Shaping a nanobody against a Bacillus LXG domain

The target is an LXG domain-containing protein from Bacillus, possibly just one domain of it. The site is a helical surface mixing acidic, polar and hydrophobic side chains.

Target sequence: MGKQPLTEEQFSFVQQYVDLLTTIEEGFVYVINSFEDYSKTESDQMLSDIFAALYQVANVNETLQSIFADDIQEVIDRFETVAEQASQLNGFFNDQRMKEQVIKESLYPAFHAWAQEMEQVLAPYVRI

Starting nanobody: EVQLVESGGGLVQAGGSLRLSCVASGITLEDQPLAWYRQPPGNERDWVATIFKTMTRYADSVKGRFTVSRDNAKNTLYLQMNSLEPEDTATYYCWDFENLIWGQGTLVTVSS

Folding the sequences together gives this model.
Amino acid sequence: MGKQPLTEEQFSFVQQYVDLLTTIEEGFVYVINSFEDYSKTESDQMLSDIFAALYQVANVNETLQSIFADDIQEVIDRFETVAEQASQLNGFFNDQRMKEQVIKESLYPAFHAWAQEMEQVLAPYVRI
Amino acid sequence: EVQLVESGGGLVQAGGSLRLSCVASGITLEDQPLAWYRQPPGNERDWVATIFKTMTRYADSVKGRFTVSRDNAKNTLYLQMNSLEPEDTATYYCWDFENLIWGQGTLVTVSS
């Protein structure tokens, strides 16, 4: 199913794409843990970095779509669900309770589910 | 025109340290994920480290020994390599994820 010859650049792109998703996952876990552990003082910066990373994912998804077809392309398109959840924070950046609720109950679950699907469909193209 | 230029490679003995630099022009490094890759002689390129904003990740083989960082004012990406081993011998490349381009590479040779 879907074995495509990729250039060296395309393999490296896919590998870094998957690594970026793992990086975002770790960032979300840090932020969510910070809601109940105030010794974690980098939470605001980490959340800002997560949003910058999600924006970068949106930017590079067009390149990823140009590499792949079939069912991988459908999973890429479901990133729209994650983007919709992220947009809910636009009006709440100074409302800590609403921010925590949206992140913990909507945004992170949507990202986690989508990222797991992406990692599964991209696994054949990631070395080691 | 986007260009990435690596430097800082050379011959070093096992256990030694080396710092690689990647100077970018035509892009702003702060705004995108950046990575180091390496290509051992006769092998394919392998991922080494990624940095985006304050977030970093490392390949298992280099964790604890290598540190990726950047200086946004100089538009430069760094790789600090400590406790070098002969298996670290490779040409090291910085990688521009958004534009899918490599630098020219810098050779690191670790002798036993």
């Amino acid at each position: 199913m879907g074995k495509q010859p990729l250039t060296e650049e395309q393999f490296s792109f896919v590998q870094q794409y998957v690594d970026l998703l793992t990086t975002i996952e770790e960032g979300f876990v840090y932020v969510i843990n910070s809601f109940e552990d105030y010794s974690k003082t980098e939470s605001d910066q980490m959340l800002s970095d997560i949003f910058a990373a999600l924006y970068q994912v949106a930017n590079v998804n067009e390149t990823l779509q140009s590499i792949f077809a079939d069912d991988i392309q459908e999973v890429i398109d479901r990133f729209e669900t994650v983007a919709e959840q992220a947009s809910q924070l636009n009006g709440f950046f100074n409302d800590q309770r609403m921010k925590e609720q949206v992140i913990k109950e909507s945004l992170y679950p949507a990202f986690h589910a989508w990222a797991q699907e992406m990692e599964q469909v991209l696994a054949p193209y990631v070395r080691i | 025109e986007v260009q990435l230029v690596e430097s800082g490679g050379g011959l070093v003995q096992a256990g030694g340290s080396l710092r690689l630099s990647c100077v970018a022009s035509g892009i702003t490094l702060e705004d995108q994920p950046l990575a180091w890759y390496r290509q051992p002689p006769g092998n394919e390129r392998d991922w080494v480290a990624t940095i985006f904003k304050t977030m970093t990740r490392y390949a298992d083989s280099v964790k604890g020994r290598f540190t990726v960082s950047r200086d946004n004012a100089k538009n430069t990406l760094y790789l600090q390599m400590n406790s070098l081993e002969p298996e670290d011998t490779a040409t090291y490349y910085c990688w521009d994820f958004e534009n899918l381009i490599w630098g020219q590479g810098t050779l690191v040779t670790v002798s036993s």

Every structure and outcome here is a computed prediction, not a laboratory measurement. Numbering runs sequentially along each chain, without an antibody scheme. Mutations are always in the nanobody, and each trial modifies the parent, the best design so far.

The first trial is P33S+F97I. In CDR1, P33 rests against target L20 and Q56, while F97 in CDR3 covers target F13, Q16, Y17 and V60. The variant shows essentially unchanged predicted binding, and the parent stays. S33 hydrogen-bonds to target Q16 and I97 no longer reaches V60, so a polar gain may offset lost packing.

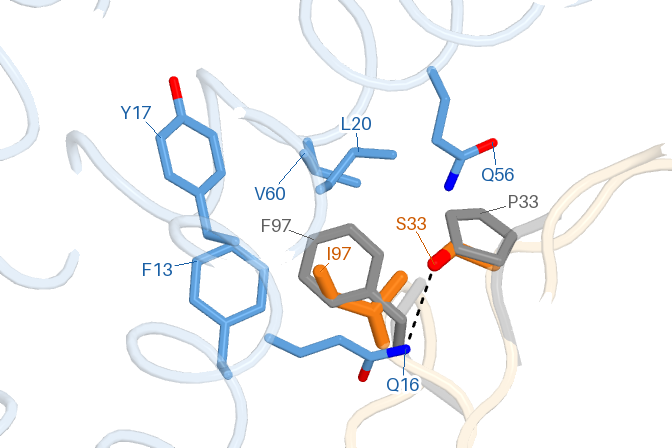
P33S+F97I near target F13, Q16, Y17 and L20, with old side chains gray, new ones orange and target residues blue. Each close-up shows one of several predicted models, with close polar atoms joined by dashes; the text goes by what most predictions agree on, which may be fewer bonds.

P33V+T54S changes the same proline along with CDR2's T54, which hydrogen-bonds to target D49. The pair is a predicted improvement and becomes the parent. V33 touches target L20, S54 keeps the D49 bonds, and target Q16 exchanges its hydrogen bond with nanobody W95 for bonds with Y37 and T50. That rearrangement may help, though neither mutation can be credited alone.

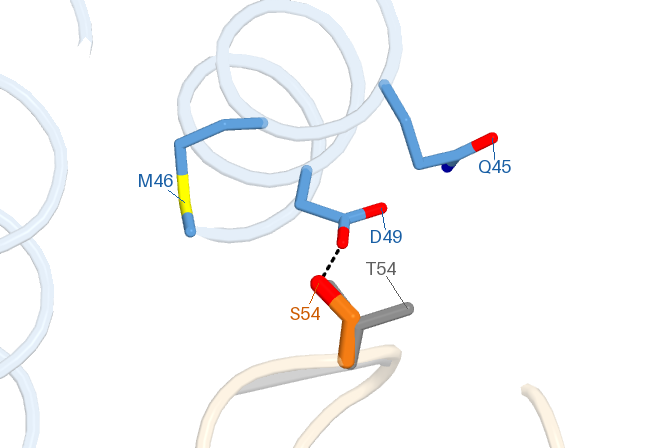
T54S beside target Q45, M46 and D49.

S54D+F97W alters the serine bonded to target D49 and the ring lying against target F13 and Y17. The predicted outcome is a large loss, with no reliable placement of the nanobody. Aspartate could be repelled by D49, and tryptophan may overfill the phenylalanine's space.

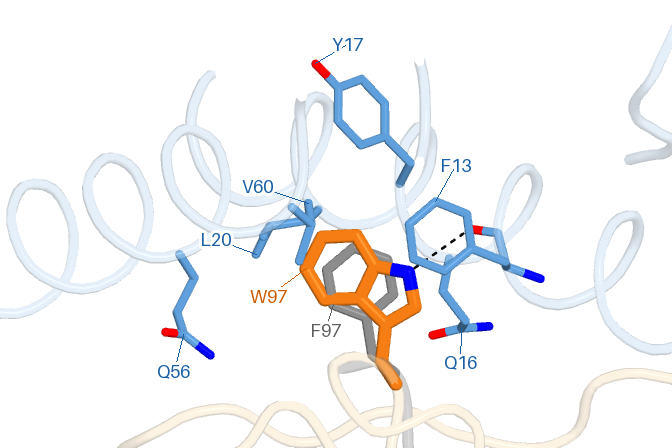
F97W among target F13, Q16, Y17 and V60.

K53R+F97S replaces a lysine lying along target D49 and A52, and that same ring. With both in place, modelled binding is weaker than the parent's. R53 adds a salt bridge to D49, but S97 only grazes target F13 and Q16. Losing the hydrophobic cover probably outweighs the new charge pair.

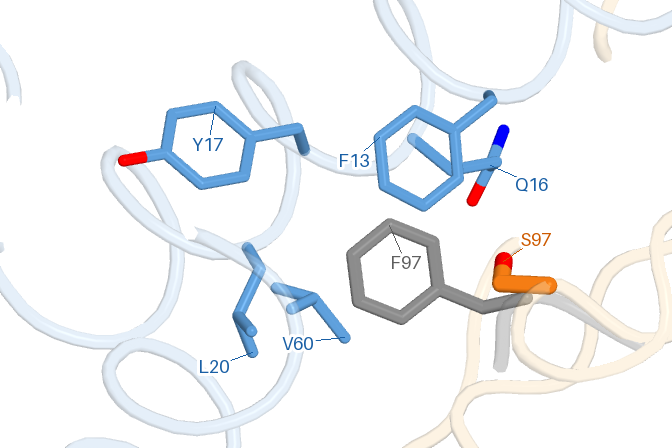
F97S near target F13, Q16, Y17 and V60.

A35S+T50S centers on target Q16, which A35 brushes and T50 hydrogen-bonds. The variant shows reduced predicted binding. Both serines hydrogen-bond to Q16, so the contacts do not explain the decline.

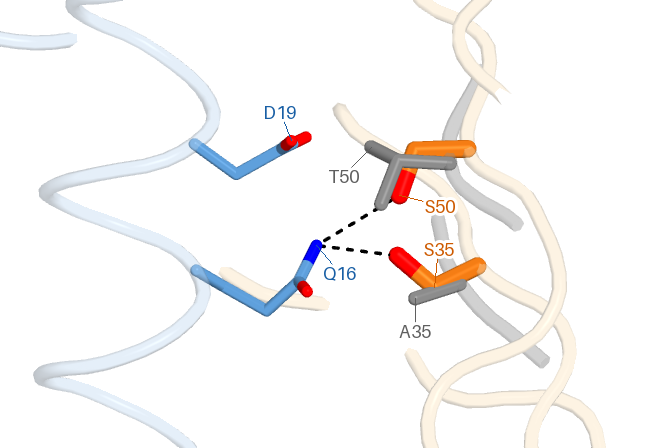
A35S+T50S beside target Q16 and D19.

In F52W+K53Y, the old phenylalanine sits against target A52, A53 and Q56, and the lysine against D49 and A52. This is a severe predicted regression, leaving no credible complex. The larger rings may not fit so close to the helix, and tyrosine also removes a positive charge near D49.

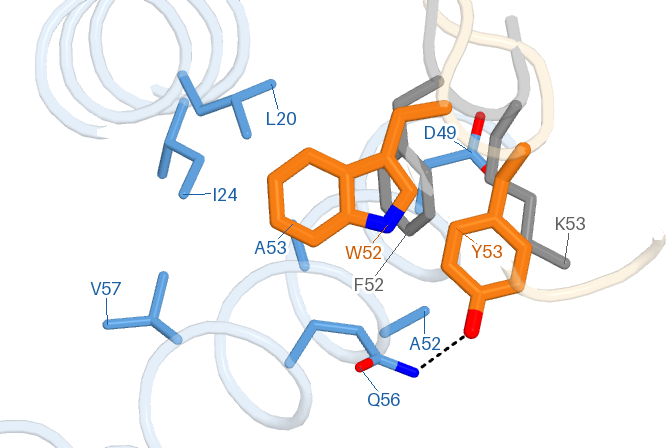
F52W+K53Y near target D49, A52, A53 and Q56.

W95T+F97R changes two CDR3 aromatics, W95 against target E9, S12 and F13, and F97 against F13, Q16, Y17 and V60. Predicted engagement falls sharply, and the nanobody's position becomes uncertain. Stripping both rings and putting a charge by a largely hydrophobic patch is the likely cause.

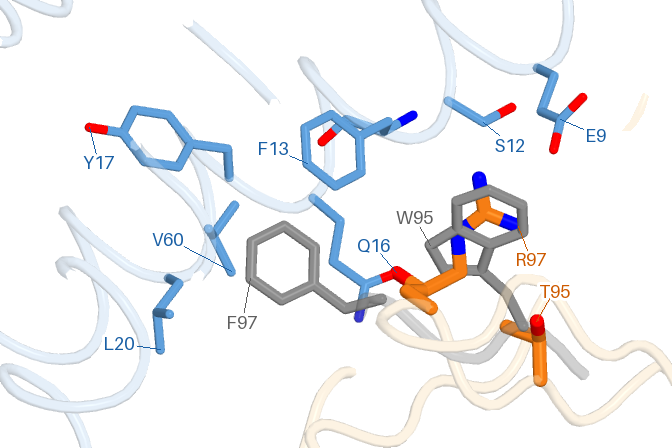
W95T+F97R around target S12, F13, Q16 and Y17.

V33L+W95L substitutes leucine for both the valine touching target L20 and the tryptophan over target E9, S12 and F13. Computed binding is far weaker than the parent's, with no dependable pose. Leucine may be unable to replace the broad indole surface, although the two effects are not separated.

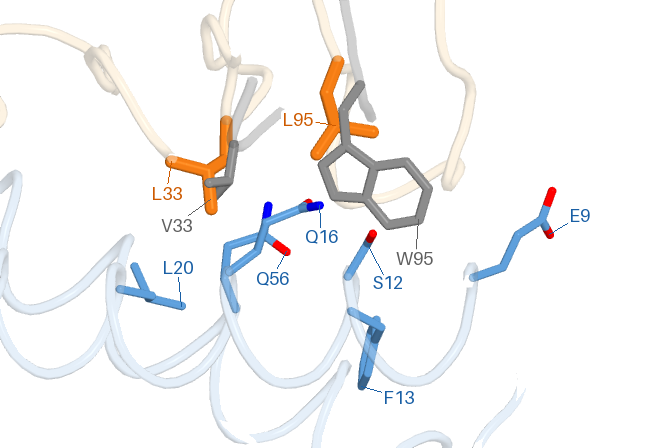
V33L+W95L near target E9, S12, F13 and L20.

S54H+F97I revisits the hydrogen-bond partner of target D49 and the ring spanning target F13 to V60. The variant shows reduced predicted binding. H54 keeps the D49 bonds and reaches target Q45, but I97 again misses V60, and nanobody Y37 loses its bond to target Q16. Those losses may contribute, though F97I was tolerated alongside P33S.

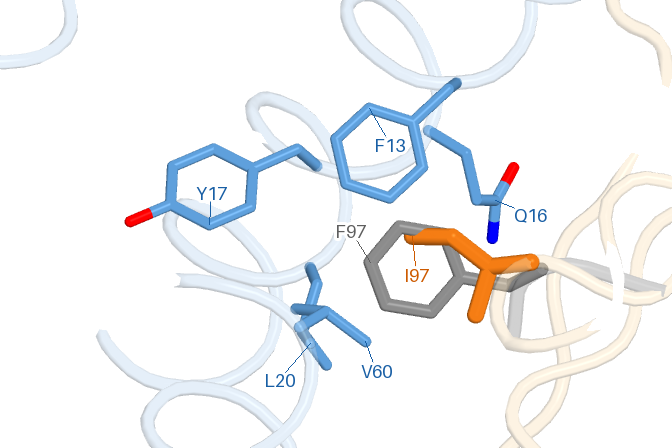
F97I beside target F13, Q16, Y17 and V60.

D31V+K53S takes on D31, whose backbone hydrogen-bonds to target Q56, and the lysine along target D49 and A52. The pair is a predicted step back. V31 makes no lasting contact, while S53 touches target M46 and bonds to D49. The nanobody shifts, losing its hydrogen bonds from Y37 and T50 to target Q16 and its R45 salt bridge to target E8, which plausibly accounts for the drop.

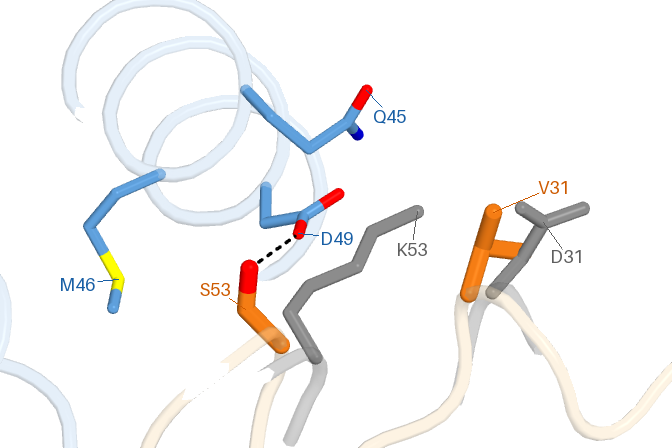
D31V+K53S by target Q45, M46 and D49, with the old nanobody laid onto the new pose.

K53R+M55F changes that lysine and a methionine nestled against target T23, M46 and D49. The predicted outcome is an improvement, and this becomes the parent. R53 forms a salt bridge with D49 and a hydrogen bond with target S48, while F55 keeps the methionine's partners. Charge pairing and a more rigid hydrophobic side chain could both help. The result also points to F97S as the liability in the earlier K53R trial.

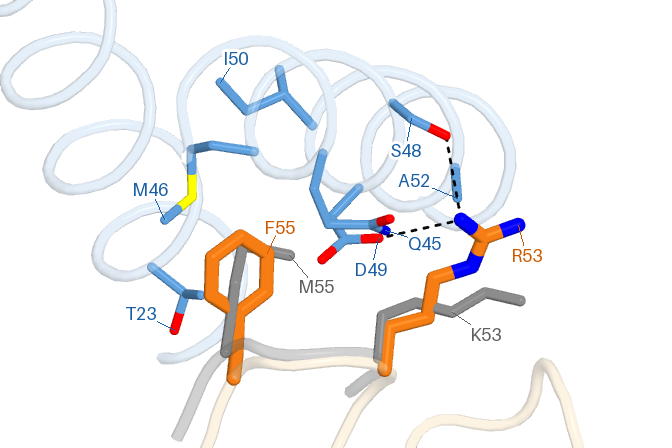
K53R+M55F among target T23, M46, S48 and D49.

V33D+L100P replaces a valine now only skimming target Q16 and L20, and a CDR3 leucine against target F13 and T63. With these in place, modelled binding is weaker. D33 hydrogen-bonds to Q16, but P100 merely brushes target E9. Lost packing around F13 is a likely cost, and proline may also distort the loop.

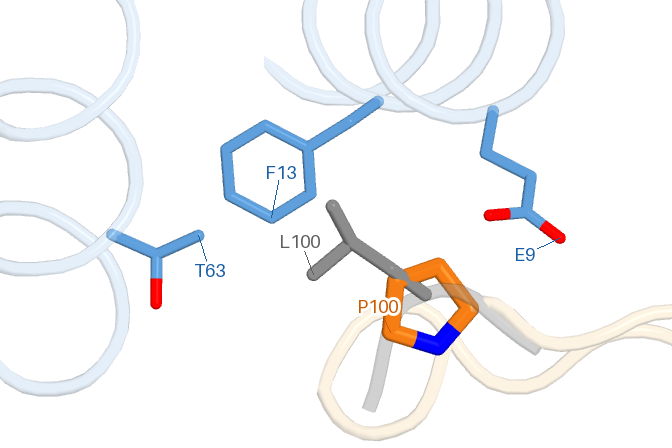
L100P near target E9, F13 and T63.

T50Q+R53F alters the threonine bonded to target Q16 and the arginine engaging target S48, D49 and A52. The variant shows greatly reduced predicted binding and no convincing pose. Phenylalanine cannot form the salt bridge, and glutamine may be too long for the threonine's place.

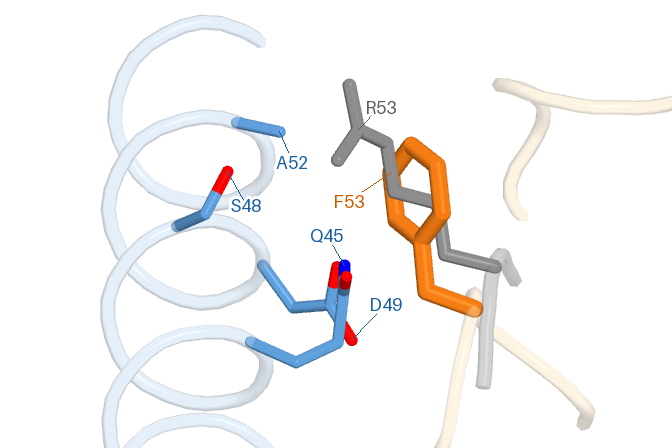
R53F beside target S48, D49 and A52.

In D31L+R57G, D31 starts with its backbone bond to target Q56, and R57 with salt bridges to target D19 and E26. The pair is a large predicted regression. L31 preserves the backbone bond, whereas G57 has no stable contact, so the missing salt bridges are the likelier cause.

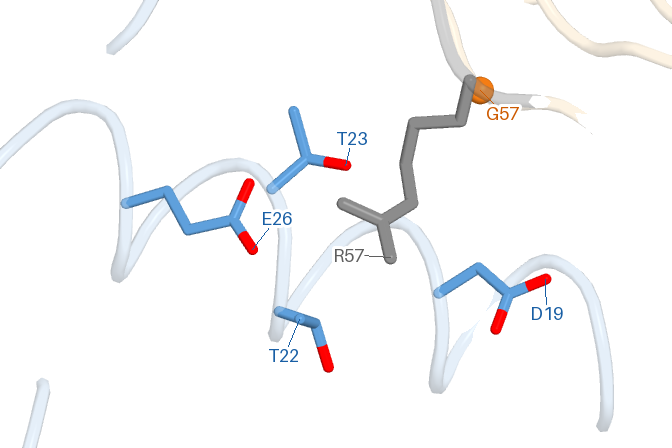
R57G near target D19, T22, T23 and E26.

V33L+L34T changes the valine lightly touching target Q16 and L20, and a leucine with no persistent target contact. Predicted engagement improves, making this the parent. L33 settles against L20, probably filling the gap better, while any effect of T34 would be indirect. Since V33L is accommodated here, W95L looks the more likely source of the earlier loss.

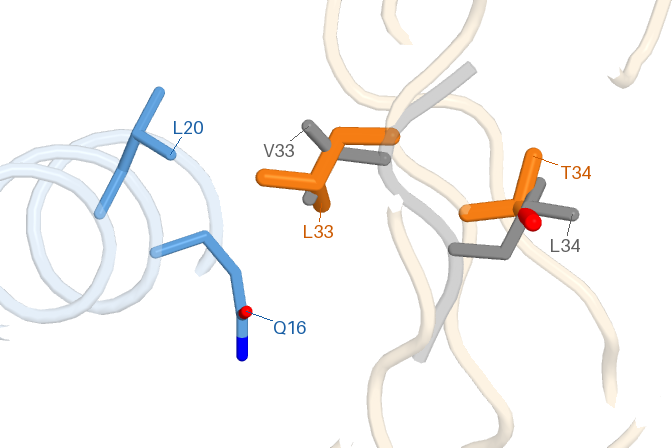
V33L+L34T beside target Q16 and L20.

R53W+F55E replaces the arginine paired with target D49 and the ring against target T23, M46 and D49. Computed binding is much weaker than the parent's, and no trustworthy arrangement emerges. Removing a positive charge and adding a negative one beside D49 probably hurts, as would losing the hydrophobic contact with M46.

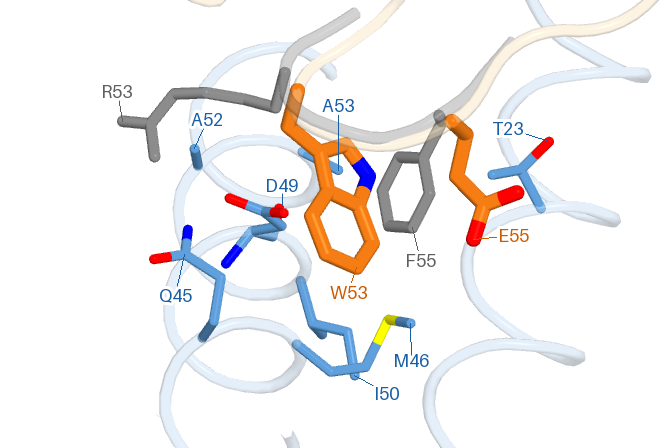
R53W+F55E near target T23, M46 and D49, with the variant laid onto the parent's pose.

Q32H+F55N changes a glutamine at the fringe of target Q56 and the same phenylalanine. The variant shows reduced predicted binding. H32 remains marginal, while N55 keeps target T23 but loses M46 and D49, suggesting that this position needs hydrophobic bulk.

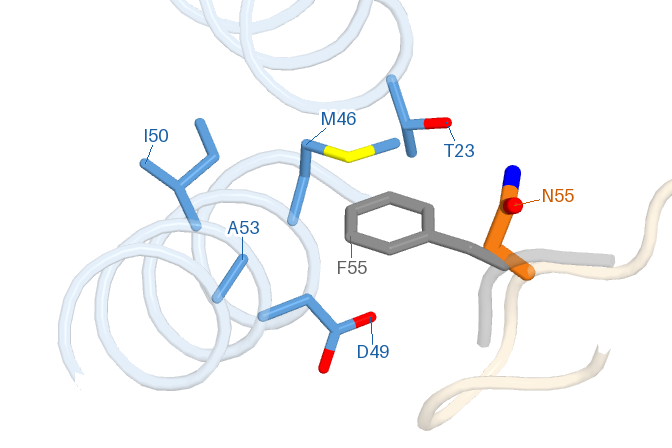
F55N near target T23, M46 and D49.

The best design overall comes from the V33L+L34T trial and differs from the start by P33L+L34T+K53R+T54S+M55F. Its predicted binding is far better than the start's, and its interface is modelled with confidence.

Final nanobody: EVQLVESGGGLVQAGGSLRLSCVASGITLEDQLTAWYRQPPGNERDWVATIFRSFTRYADSVKGRFTVSRDNAKNTLYLQMNSLEPEDTATYYCWDFENLIWGQGTLVTVSS

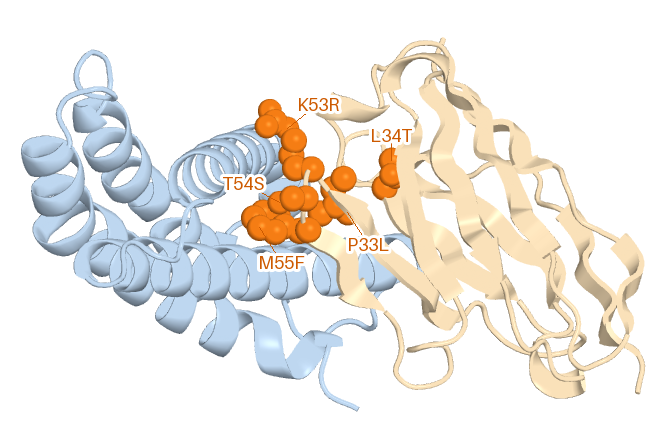
The final complex, with the target pale blue, the nanobody pale orange and side chains that differ from the start as orange spheres.

The predictions favor hydrophobic cover in two regions. Around target F13, the nanobody does best with W95, F97 and L100, with L33 against nearby target L20. Farther along, nanobody F52 lies over target A52 and A53, and F55 meets target T23 and M46.

The target's acids call for complementary partners: arginine at nanobody 53 and a small hydroxyl at 54 for D49, R57 for E26, and framework R45 for E8. Nanobody Y37 and T50 supply hydrogen bonds to target Q16, though adding more there does not reliably help.

Because mutations came in pairs, the individual preferences remain inferences. The predictions argue against acidic residues near target D49, aromatics at nanobody 53, tryptophan at 52 or 97, removing the charge at 57, and trading the hydrophobic side chains at 55, 95, 97 or 100 for small or polar ones.